# Minibinder variants against pyrimidine (deoxy)nucleoside triphosphate pyrophosphohydrolase

The target was pyrimidine (deoxy)nucleoside triphosphate pyrophosphohydrolase from Enterobacterales.

Target sequence: MIDVVAAIIEQNGKILLAQRDSCRDQAGLWEFPGGKVEAGESQPQALIRELTEELNIEASVTRYIATNQWHSDKQTIRLHAWLIESFSGELALHCHSAIVWLAPEEAYRYPLAPADIPLLDAFIAQKQ

Starting binder sequence: QPPLSRSERRAKYPRLRRHRDRILARYRRYLAELVRAGMITPREAESMMRQVEEYFEEVLARYQ

This is the structural model for those sequences.
């Protein structure tokens, strides 16, 4: 079992989805960007590091959203979603083929990675 | 936030069921296309679909 963090980055009522590039597992699916929590990191620290590495941004973590447990062929993943409402830097795609900004409800119309569906549901429920 | 009453849960159930049905229908189509393109295996697609189905079963159970 491993801990993975994911960012729901919200700006002006829209959230960011990033498309997994062709060299990765599950290529072509869209995801909330993030990655594995490493030894000695808190979840916010891991998320800030991953966003710098993948998107070239310096993010401020706003709050925890939800956790979803996901079972792959190889292992169980605990996927922890955190809200990001501000960041600095110029977005650059180091690990993704594309990004899109869209209203949260529109994210269901993209092939979102299935493990991220419960995270999106939780985020939308919390806005109400 | 206080938990929903039984009446409130029953009122929300039909909307949540339609939400599930739409997501599952879209995902079956998307994953089939990814299998056809060789981006995921049929076993991976089946596992993904099963876990999404289980998630929604759990969600809907809370609203009955």
């Amino acid at each position: 079992m491993i801990d993975v963090v994911a960012a729901i980055i919200e700006q002006n009522g829209k959230i960011l989805l990033a498309q997994r590039d062709s060299c990765r597992d599950q290529a072509g699916l869209w995801e909330f960007p993030g990655g594995k929590v490493e030894a000695g990191e808190s979840q916010p620290q891991a998320l800030i590091r991953e966003l710098t590495e993948e998107l070239n941004i310096e993010a401020s973590v706003t709050r925890y959203i939800a956790t979803n447990q996901w079972h792959s062929d190889k292992q169980t993943i605990r996927l922890h979603a955190w809200l990001i409402e501000s960041f600095s830097g110029e977005l650059a795609l180091h690990c993704h083929s594309a990004i899109v900004w869209l209203a949260p409800e529109e994210a269901y119309r993209y092939p979102l990675a299935p493990a991220d569906i419960p995270l999106l549901d939780a985020f939308i429920a919390q806005k109400q | 936030q206080p938990p929903l009453s039984r009446s409130e849960r029953r009122a929300k159930y039909p909307r949540l069921r339609r939400h599930r049905d739409r997501i599952l229908a879209r995902y079956r189509r998307y994953l089939a296309e990814l299998v056809r393109a060789g981006m995921i295996t049929p076993r991976e697609a089946e596992s993904m679909m099963r876990q999404v189905e289980e998630y929604f079963e759990e969600v809907l159970a809370r609203y009955q």

Nothing here was measured: all structures and outcomes are computed predictions.

## The surface around target Asp121 and Tyr108

The first variant changed glutamate 44 to alanine and tyrosine 55 to phenylalanine in the starting binder, the initial template. Both sat on helix 2, where Glu44 lay near the like-charged target Asp73, and Tyr55 touched target Pro118 and hydrogen-bonded to Asp121. Against the template, the pair was predicted to make a far poorer binder. No reliable pose emerged. Losing the hydroxyl that bonded to Asp121 seemed the likelier cause, though neither mutation was tested alone.

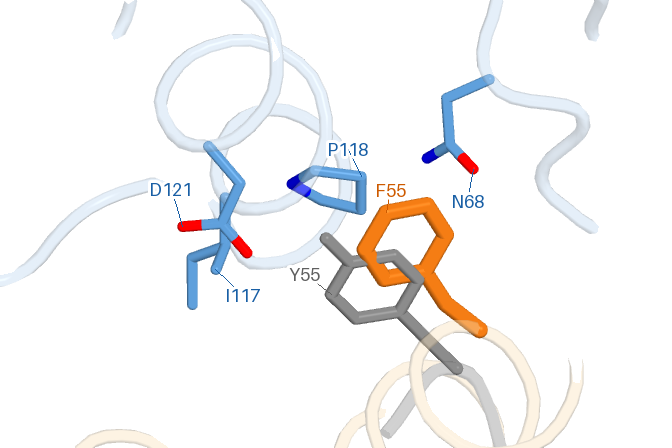
Binder tyrosine 55 to phenylalanine, with the old side chain gray, the new one orange, and target Asn68, Ile117, Pro118 and Asp121 blue. The close-ups each come from a single predicted structure, whose polar contacts are dashed; the description keeps to bonds found in a majority of the models.

Binder tyrosine 55 to histidine was then paired with phenylalanine 56 to tyrosine, at the neighboring position that rested on target Ile117. This variant probably bound more strongly, according to the model, and became the template. His55 kept the contact with target Pro118 and the bond to Asp121, while Tyr56 stayed on Ile117 and added its own bond to Asp121. A carboxylate can accept hydrogen bonds from several donors, so the new hydroxyl may have helped.

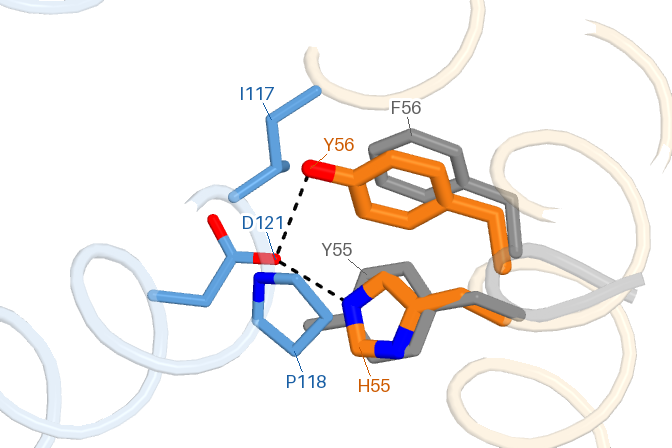
Binder tyrosine 55 to histidine and phenylalanine 56 to tyrosine, beside target Ile117, Pro118 and Asp121.

On binder helix 1, isoleucine 23 to alanine came with arginine 26 to lysine. Ile23 had lain against target Tyr108 and Ile117, and Arg26 near the positive target Arg109. Following these mutations, the complex was predicted to be much less stable. The binder could not be placed with confidence. Lysine retained the positive charge, so the hydrophobic bulk lost at position 23 was the more plausible culprit.

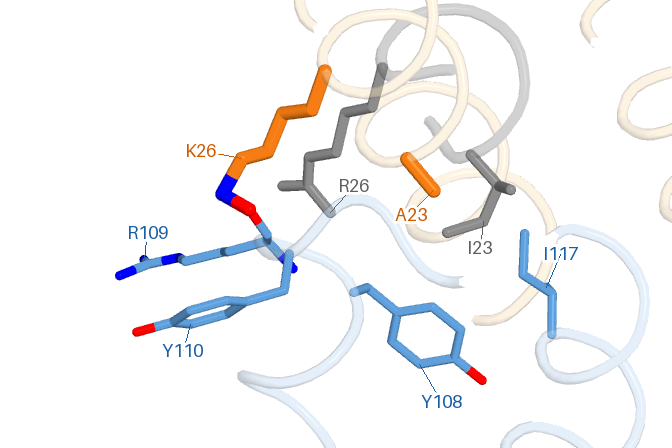
Binder isoleucine 23 to alanine and arginine 26 to lysine, near target Tyr108, Arg109, Tyr110 and Ile117.

## The Trp70 and Tyr108 flanks of the target

Methionine 48 to leucine altered a residue of binder helix 2 that touched target Gln26, Trp70 and Pro114. The model indicated that this greatly weakened the interface. It gave no dependable arrangement of the two chains. Both side chains are hydrophobic, which suggested a problem of shape: leucine is branched and has less reach.

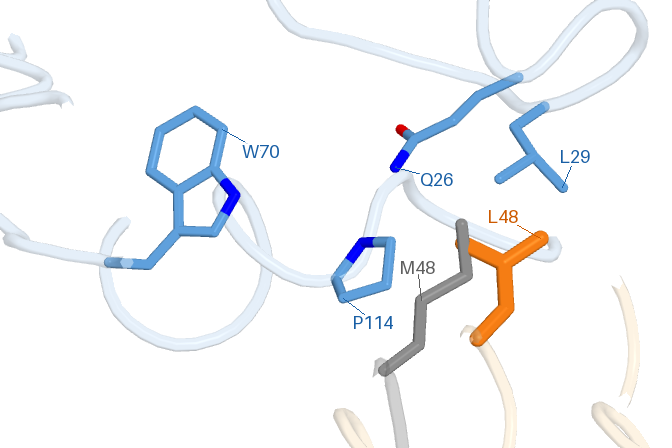
Binder methionine 48 to leucine, among target Gln26, Leu29, Trp70 and Pro114.

Histidine 19 to tyrosine replaced a residue of binder helix 1 that leaned on target Tyr108 and hydrogen-bonded to Asp121. Following this mutation, the target was expected to be bound far worse than by the template. The new contacts could not be read reliably. Tyrosine carries its donor farther from the backbone, and perhaps could not reproduce the geometry of the histidine bond.

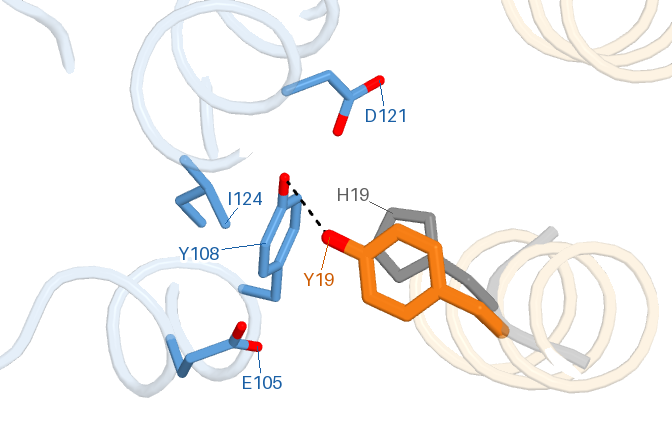
Binder histidine 19 to tyrosine, with target Glu105, Tyr108, Asp121 and Ile124.

Arginine 43 to glutamate and glutamine 51 to glutamate were combined on binder helix 2. Arg43 had no lasting target contact, whereas Gln51 lay against target Trp70 and His71 and bonded to the His71 backbone. Here the mutations sharply lowered predicted binding. The binder's position was left uncertain. Added negative charge near target Asp73, or loss of the amide donor, could have been responsible.

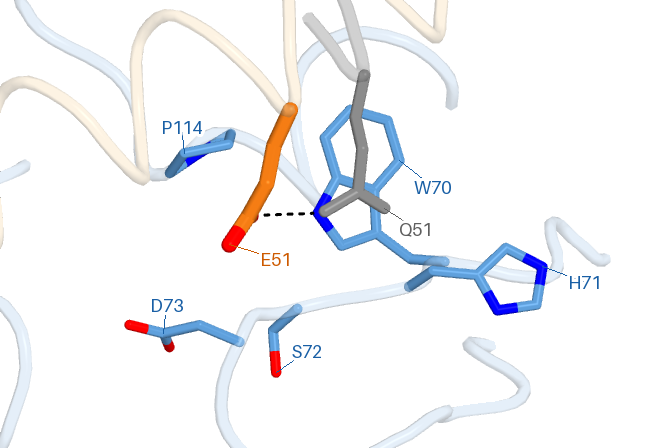
Binder glutamine 51 to glutamate, by target Trp70, His71, Ser72, Asp73 and Pro114.

Another variant changed binder histidine 19 to arginine and tyrosine 27 to phenylalanine. His19 had engaged target Tyr108 and Asp121, while Tyr27, further along helix 1, bonded to the backbone of target Leu112 and touched Leu112, Pro114 and Ile117. Against the template, the result was predicted to be a much poorer binder. Arg19 stayed on Tyr108 and formed a salt bridge with target Glu105, but made no bond to Asp121, and Phe27 retained only Pro114. Binder Tyr30 and Met39 also changed contacts. The salt bridge apparently could not repay the lost hydrogen bonds and packing.

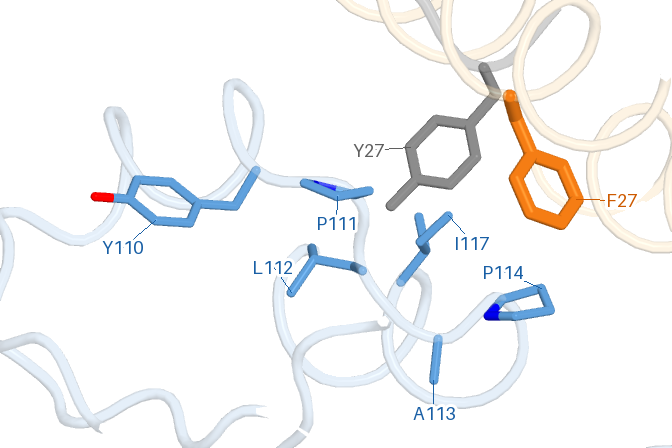
Binder tyrosine 27 to phenylalanine, against target Tyr110 through Pro114 and Ile117.

## Binder helix 2 along target Gln26, Trp70 and Pro114

Binder arginine 43 to glutamate was next paired with methionine 48 to tyrosine. Of the old residues, only Met48 had steadily touched the target, at Gln26, Trp70 and Pro114. In the prediction, this variant probably bound about as strongly as the template, which was kept. Glu43 found no steady partner, and Tyr48 met target Gln26, Leu29 and Pro114. Among other shifts, binder Gln51 lost its bond to target His71. Position 48 seemed to accept a long aromatic side chain, consistent with leucine having lacked reach.

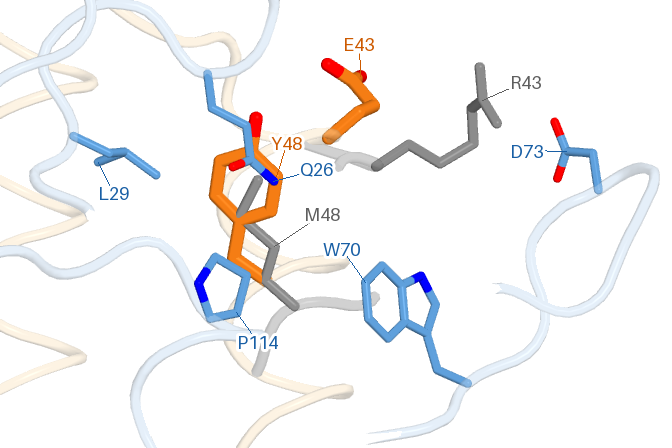
Binder methionine 48 to tyrosine and arginine 43 to glutamate, with target Gln26, Leu29, Trp70, Asp73 and Pro114.

Glutamine 51 to arginine was tested alone, at the binder position facing target Trp70 and His71. Following the mutation, the modelled complex was far less stable. No trustworthy pose was obtained. The long, charged side chain may have fitted poorly where a neutral amide had sat.

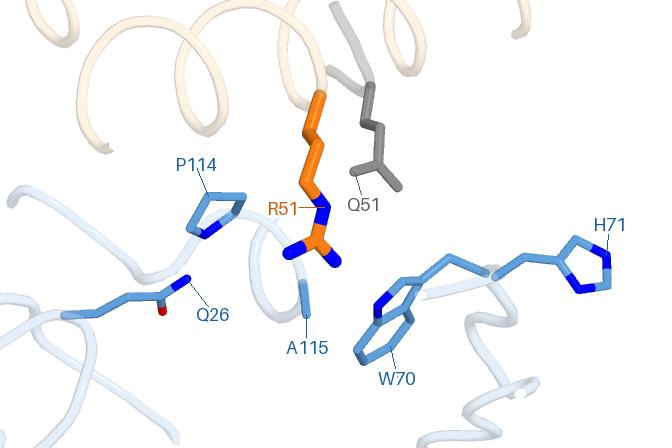
Binder glutamine 51 to arginine, near target Gln26, Trp70, His71, Pro114 and Ala115.

Binder methionine 48 to asparagine accompanied tyrosine 56 to histidine. Met48 had spanned target Gln26, Trp70 and Pro114, and Tyr56 had covered Ile117 and bonded to Asp121. According to the model, the pair severely weakened the interface. With no clear placement to inspect, one inference was that the smaller, more polar side chains gave up too much packing.

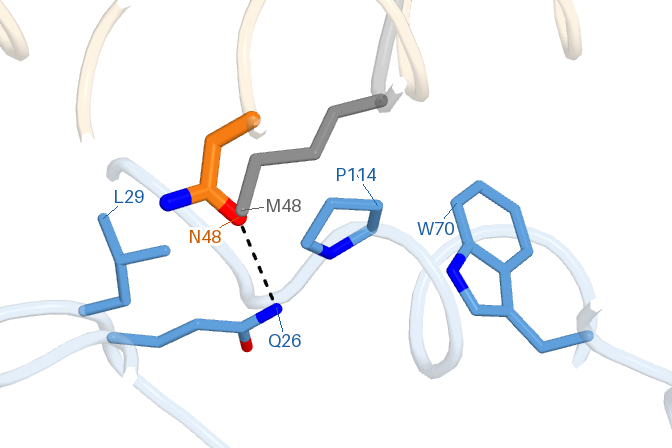
Binder methionine 48 to asparagine, facing target Gln26, Leu29, Trp70 and Pro114.

Glutamine 51 to serine shortened the binder side chain that reached target Trp70 and His71. Following this change, the target was predicted to be bound worse than by the template. Ser51 only grazed target Pro114, and several other contacts shifted, with binder Met48 leaving target Trp70 and binder Tyr27 leaving Pro114. Serine was presumably too short to fill the space.

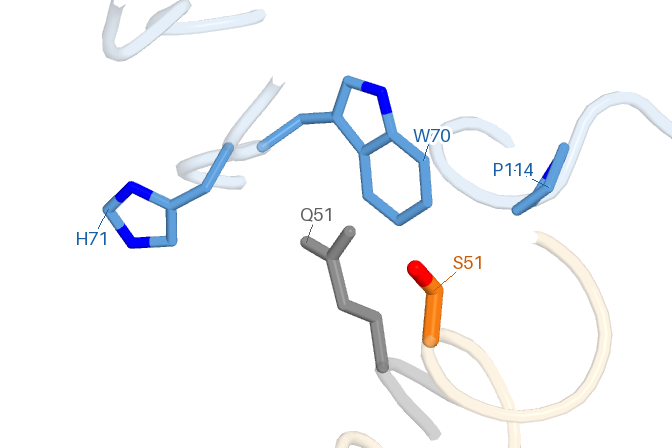
Binder glutamine 51 to serine, beside target Trp70, His71 and Pro114.

Isoleucine 40 to leucine, in the binder's loop, was combined with glutamine 51 to arginine. Ile40 had no consistent target partner, and Gln51 had its contacts with target Trp70 and His71. Here computed binding fell steeply. The model settled on no convincing complex. Arg51 had done the same alone, so it probably sufficed to explain the loss.

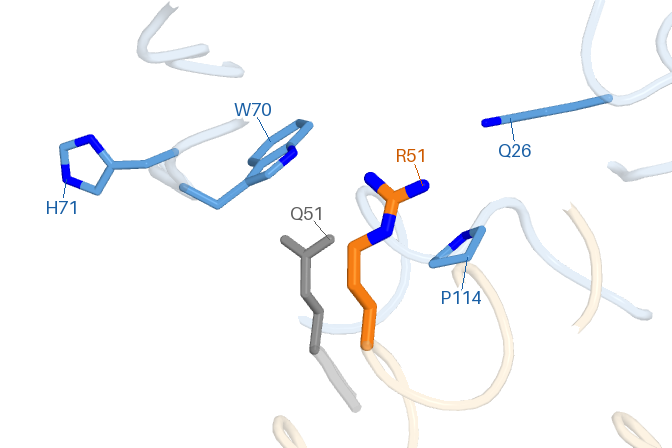
Binder glutamine 51 to arginine, with target Gln26, Trp70, His71 and Pro114.

## Target Tyr108 to Asp121 and the edge near Leu29

Binder leucine 34 to valine was made together with histidine 55 to tyrosine. Leu34, on helix 1, had touched target Leu29, and His55 had touched Pro118 and bonded to Asp121. Against the template, these mutations were predicted to give a better binder, and both were carried forward. Val34 rested on target Pro111, while Tyr55 kept the histidine's contacts and also packed against Asp121. Binder Ile40 gained target Gln26, and binder Gln51 gained Pro114 while losing its His71 bond, among other shifts. Fuller packing at position 55 or reseating near the loop could have contributed.

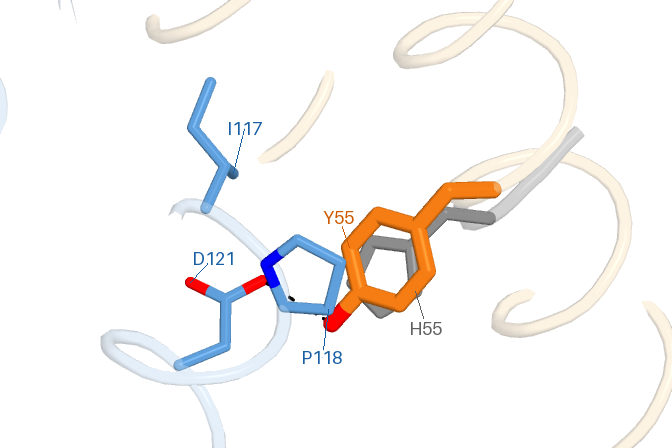
Binder histidine 55 to tyrosine, next to target Ile117, Pro118 and Asp121.

Tyrosine 30 to glutamine changed a residue of binder helix 1 that lay across target Arg109, Tyr110 and Pro111 and bonded to the Arg109 backbone. The variant probably bound far more strongly, as modelled, and became the template. Gln30 kept Pro111 and hydrogen-bonded to the backbone of both target Tyr108 and Arg109, while binder Arg26 came to rest against Arg109. The flexible amide likely matched this exposed backbone better than the rigid ring had.

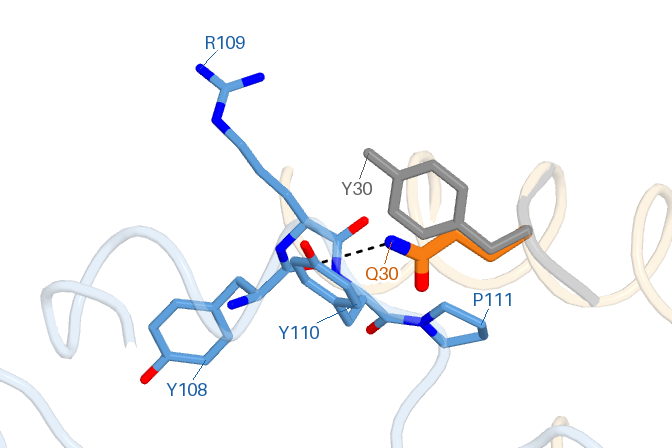
Binder tyrosine 30 to glutamine, along target Tyr108, Arg109, Tyr110 and Pro111.

Binder histidine 19 to tyrosine was then joined by arginine 26 to lysine. His19 had touched target Tyr108 and bonded to Asp121, and Arg26 had lain against Arg109 despite their shared charge. Following the two mutations, the complex was expected to be less stable. Tyr19 merely brushed Tyr108 and Asp121, and Lys26 hardly reached Tyr108 and Arg109. The missing Asp121 bond was a plausible cause, in line with the earlier result for Tyr19 alone.

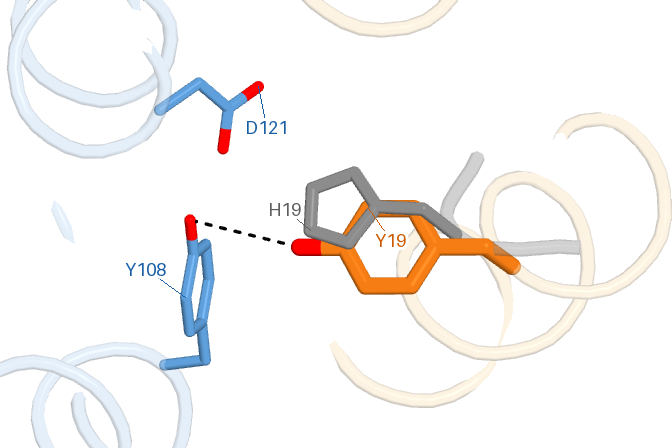
Binder histidine 19 to tyrosine, beside target Tyr108 and Asp121.

Binder glutamine 30 to arginine was paired with tyrosine 56 to leucine. Gln30 had bonded to the target backbone at Tyr108 and Arg109, and Tyr56 had touched Ile117 and bonded to Asp121. The model showed a greatly weakened interface. It could not position the binder reliably. Leucine offered no donor for Asp121 and arginine brought positive charge toward target Arg109, so either might have done the damage.

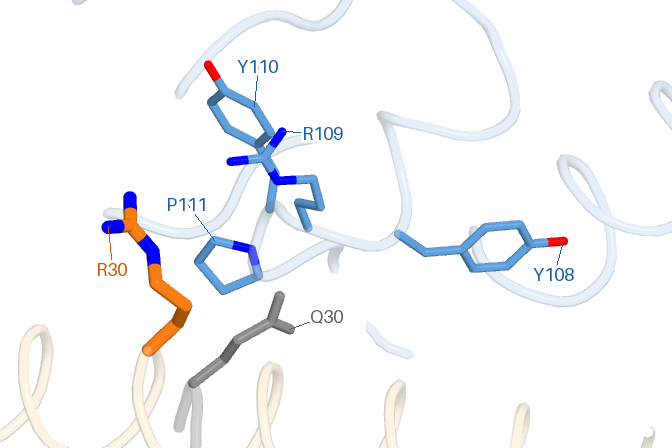
Binder glutamine 30 to arginine, near target Tyr108 through Pro111.

Binder isoleucine 40 to histidine came with tyrosine 56 to methionine. In this template Ile40 touched target Gln26 and Leu29, while Tyr56 engaged Ile117 and Asp121. Following these mutations, the target was predicted to be bound much worse than by the template. His40 kept Gln26 and bonded to the backbone of target Ala27, but left Leu29. Met56 scarcely met Ile117, and binder Gln51 lost target Pro114. The new loop bond apparently did not offset the lost packing and Asp121 bond.

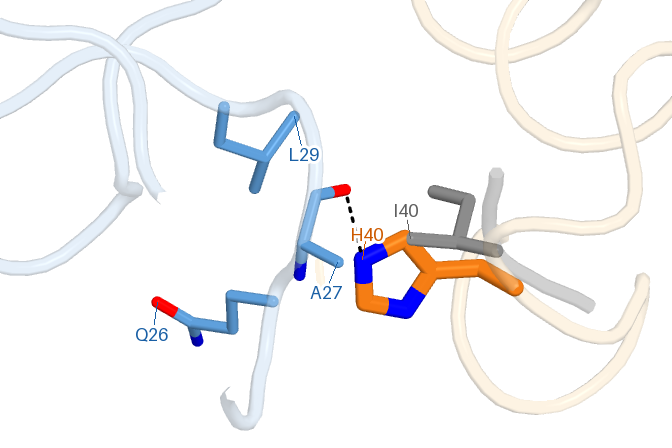
Binder isoleucine 40 to histidine, by target Gln26, Ala27 and Leu29.

On binder helix 1, isoleucine 23 to valine was combined with valine 34 to glutamate. Ile23 had rested on target Tyr108, and Val34 on target Pro111. Here the mutations lowered predicted binding by a wide margin. No credible pose resulted. Trimming one hydrophobic contact and putting a charge into another could each have been costly.

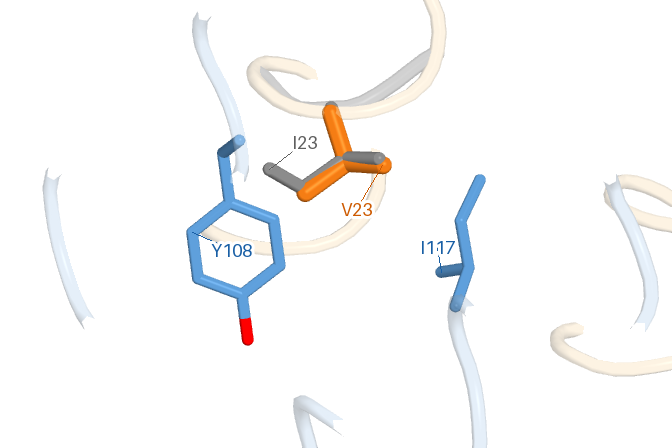
Binder isoleucine 23 to valine, laid onto the template's pose, with target Tyr108 and Ile117.

## The whole interface

The best design was the variant that introduced Gln30, and it was predicted to bind far better than the starting binder. It carried tyrosine 30 to glutamine, leucine 34 to valine and phenylalanine 56 to tyrosine, with position 55 back at its original tyrosine.

Final binder sequence: QPPLSRSERRAKYPRLRRHRDRILARYRRQLAEVVRAGMITPREAESMMRQVEEYYEEVLARYQ

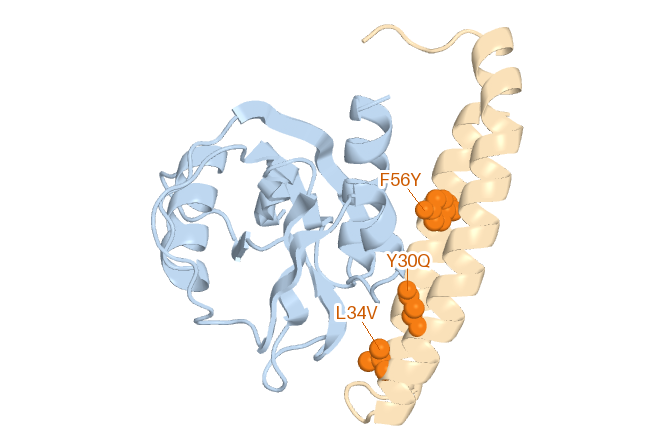
The final complex, with the target pale blue, the binder pale orange and the side chains that differ from the start as orange spheres.

The predictions favored a binder that surrounded target Asp121 with hydrogen-bond donors: histidine at position 19, tyrosine or histidine at 55, and tyrosine at 56. They also favored bonds to the target's backbone, from binder Tyr27 to Leu112 and from binder Gln30 to Tyr108 and Arg109. Gln30 was the only gain traceable to a single mutation.

Around those bonds, the preferred binder placed hydrophobic side chains on the target: Ile23 on Tyr108, Val34 on Pro111, Ile40 on Gln26 and Leu29, and Val52, which was never varied, on Pro114 and Ile117. Binder position 48 suited a long side chain such as methionine or tyrosine, and position 51 did best with glutamine, even though its bond to target His71 appeared dispensable.

The predictions argued most directly against binder tyrosine at 19, leucine at 48, and arginine or serine at 51. On the weaker evidence of paired mutations, they also disfavored shrinking Ile23, placing charge at 30 or 34, glutamate at 51, and removing the donors at 27, 55 or 56.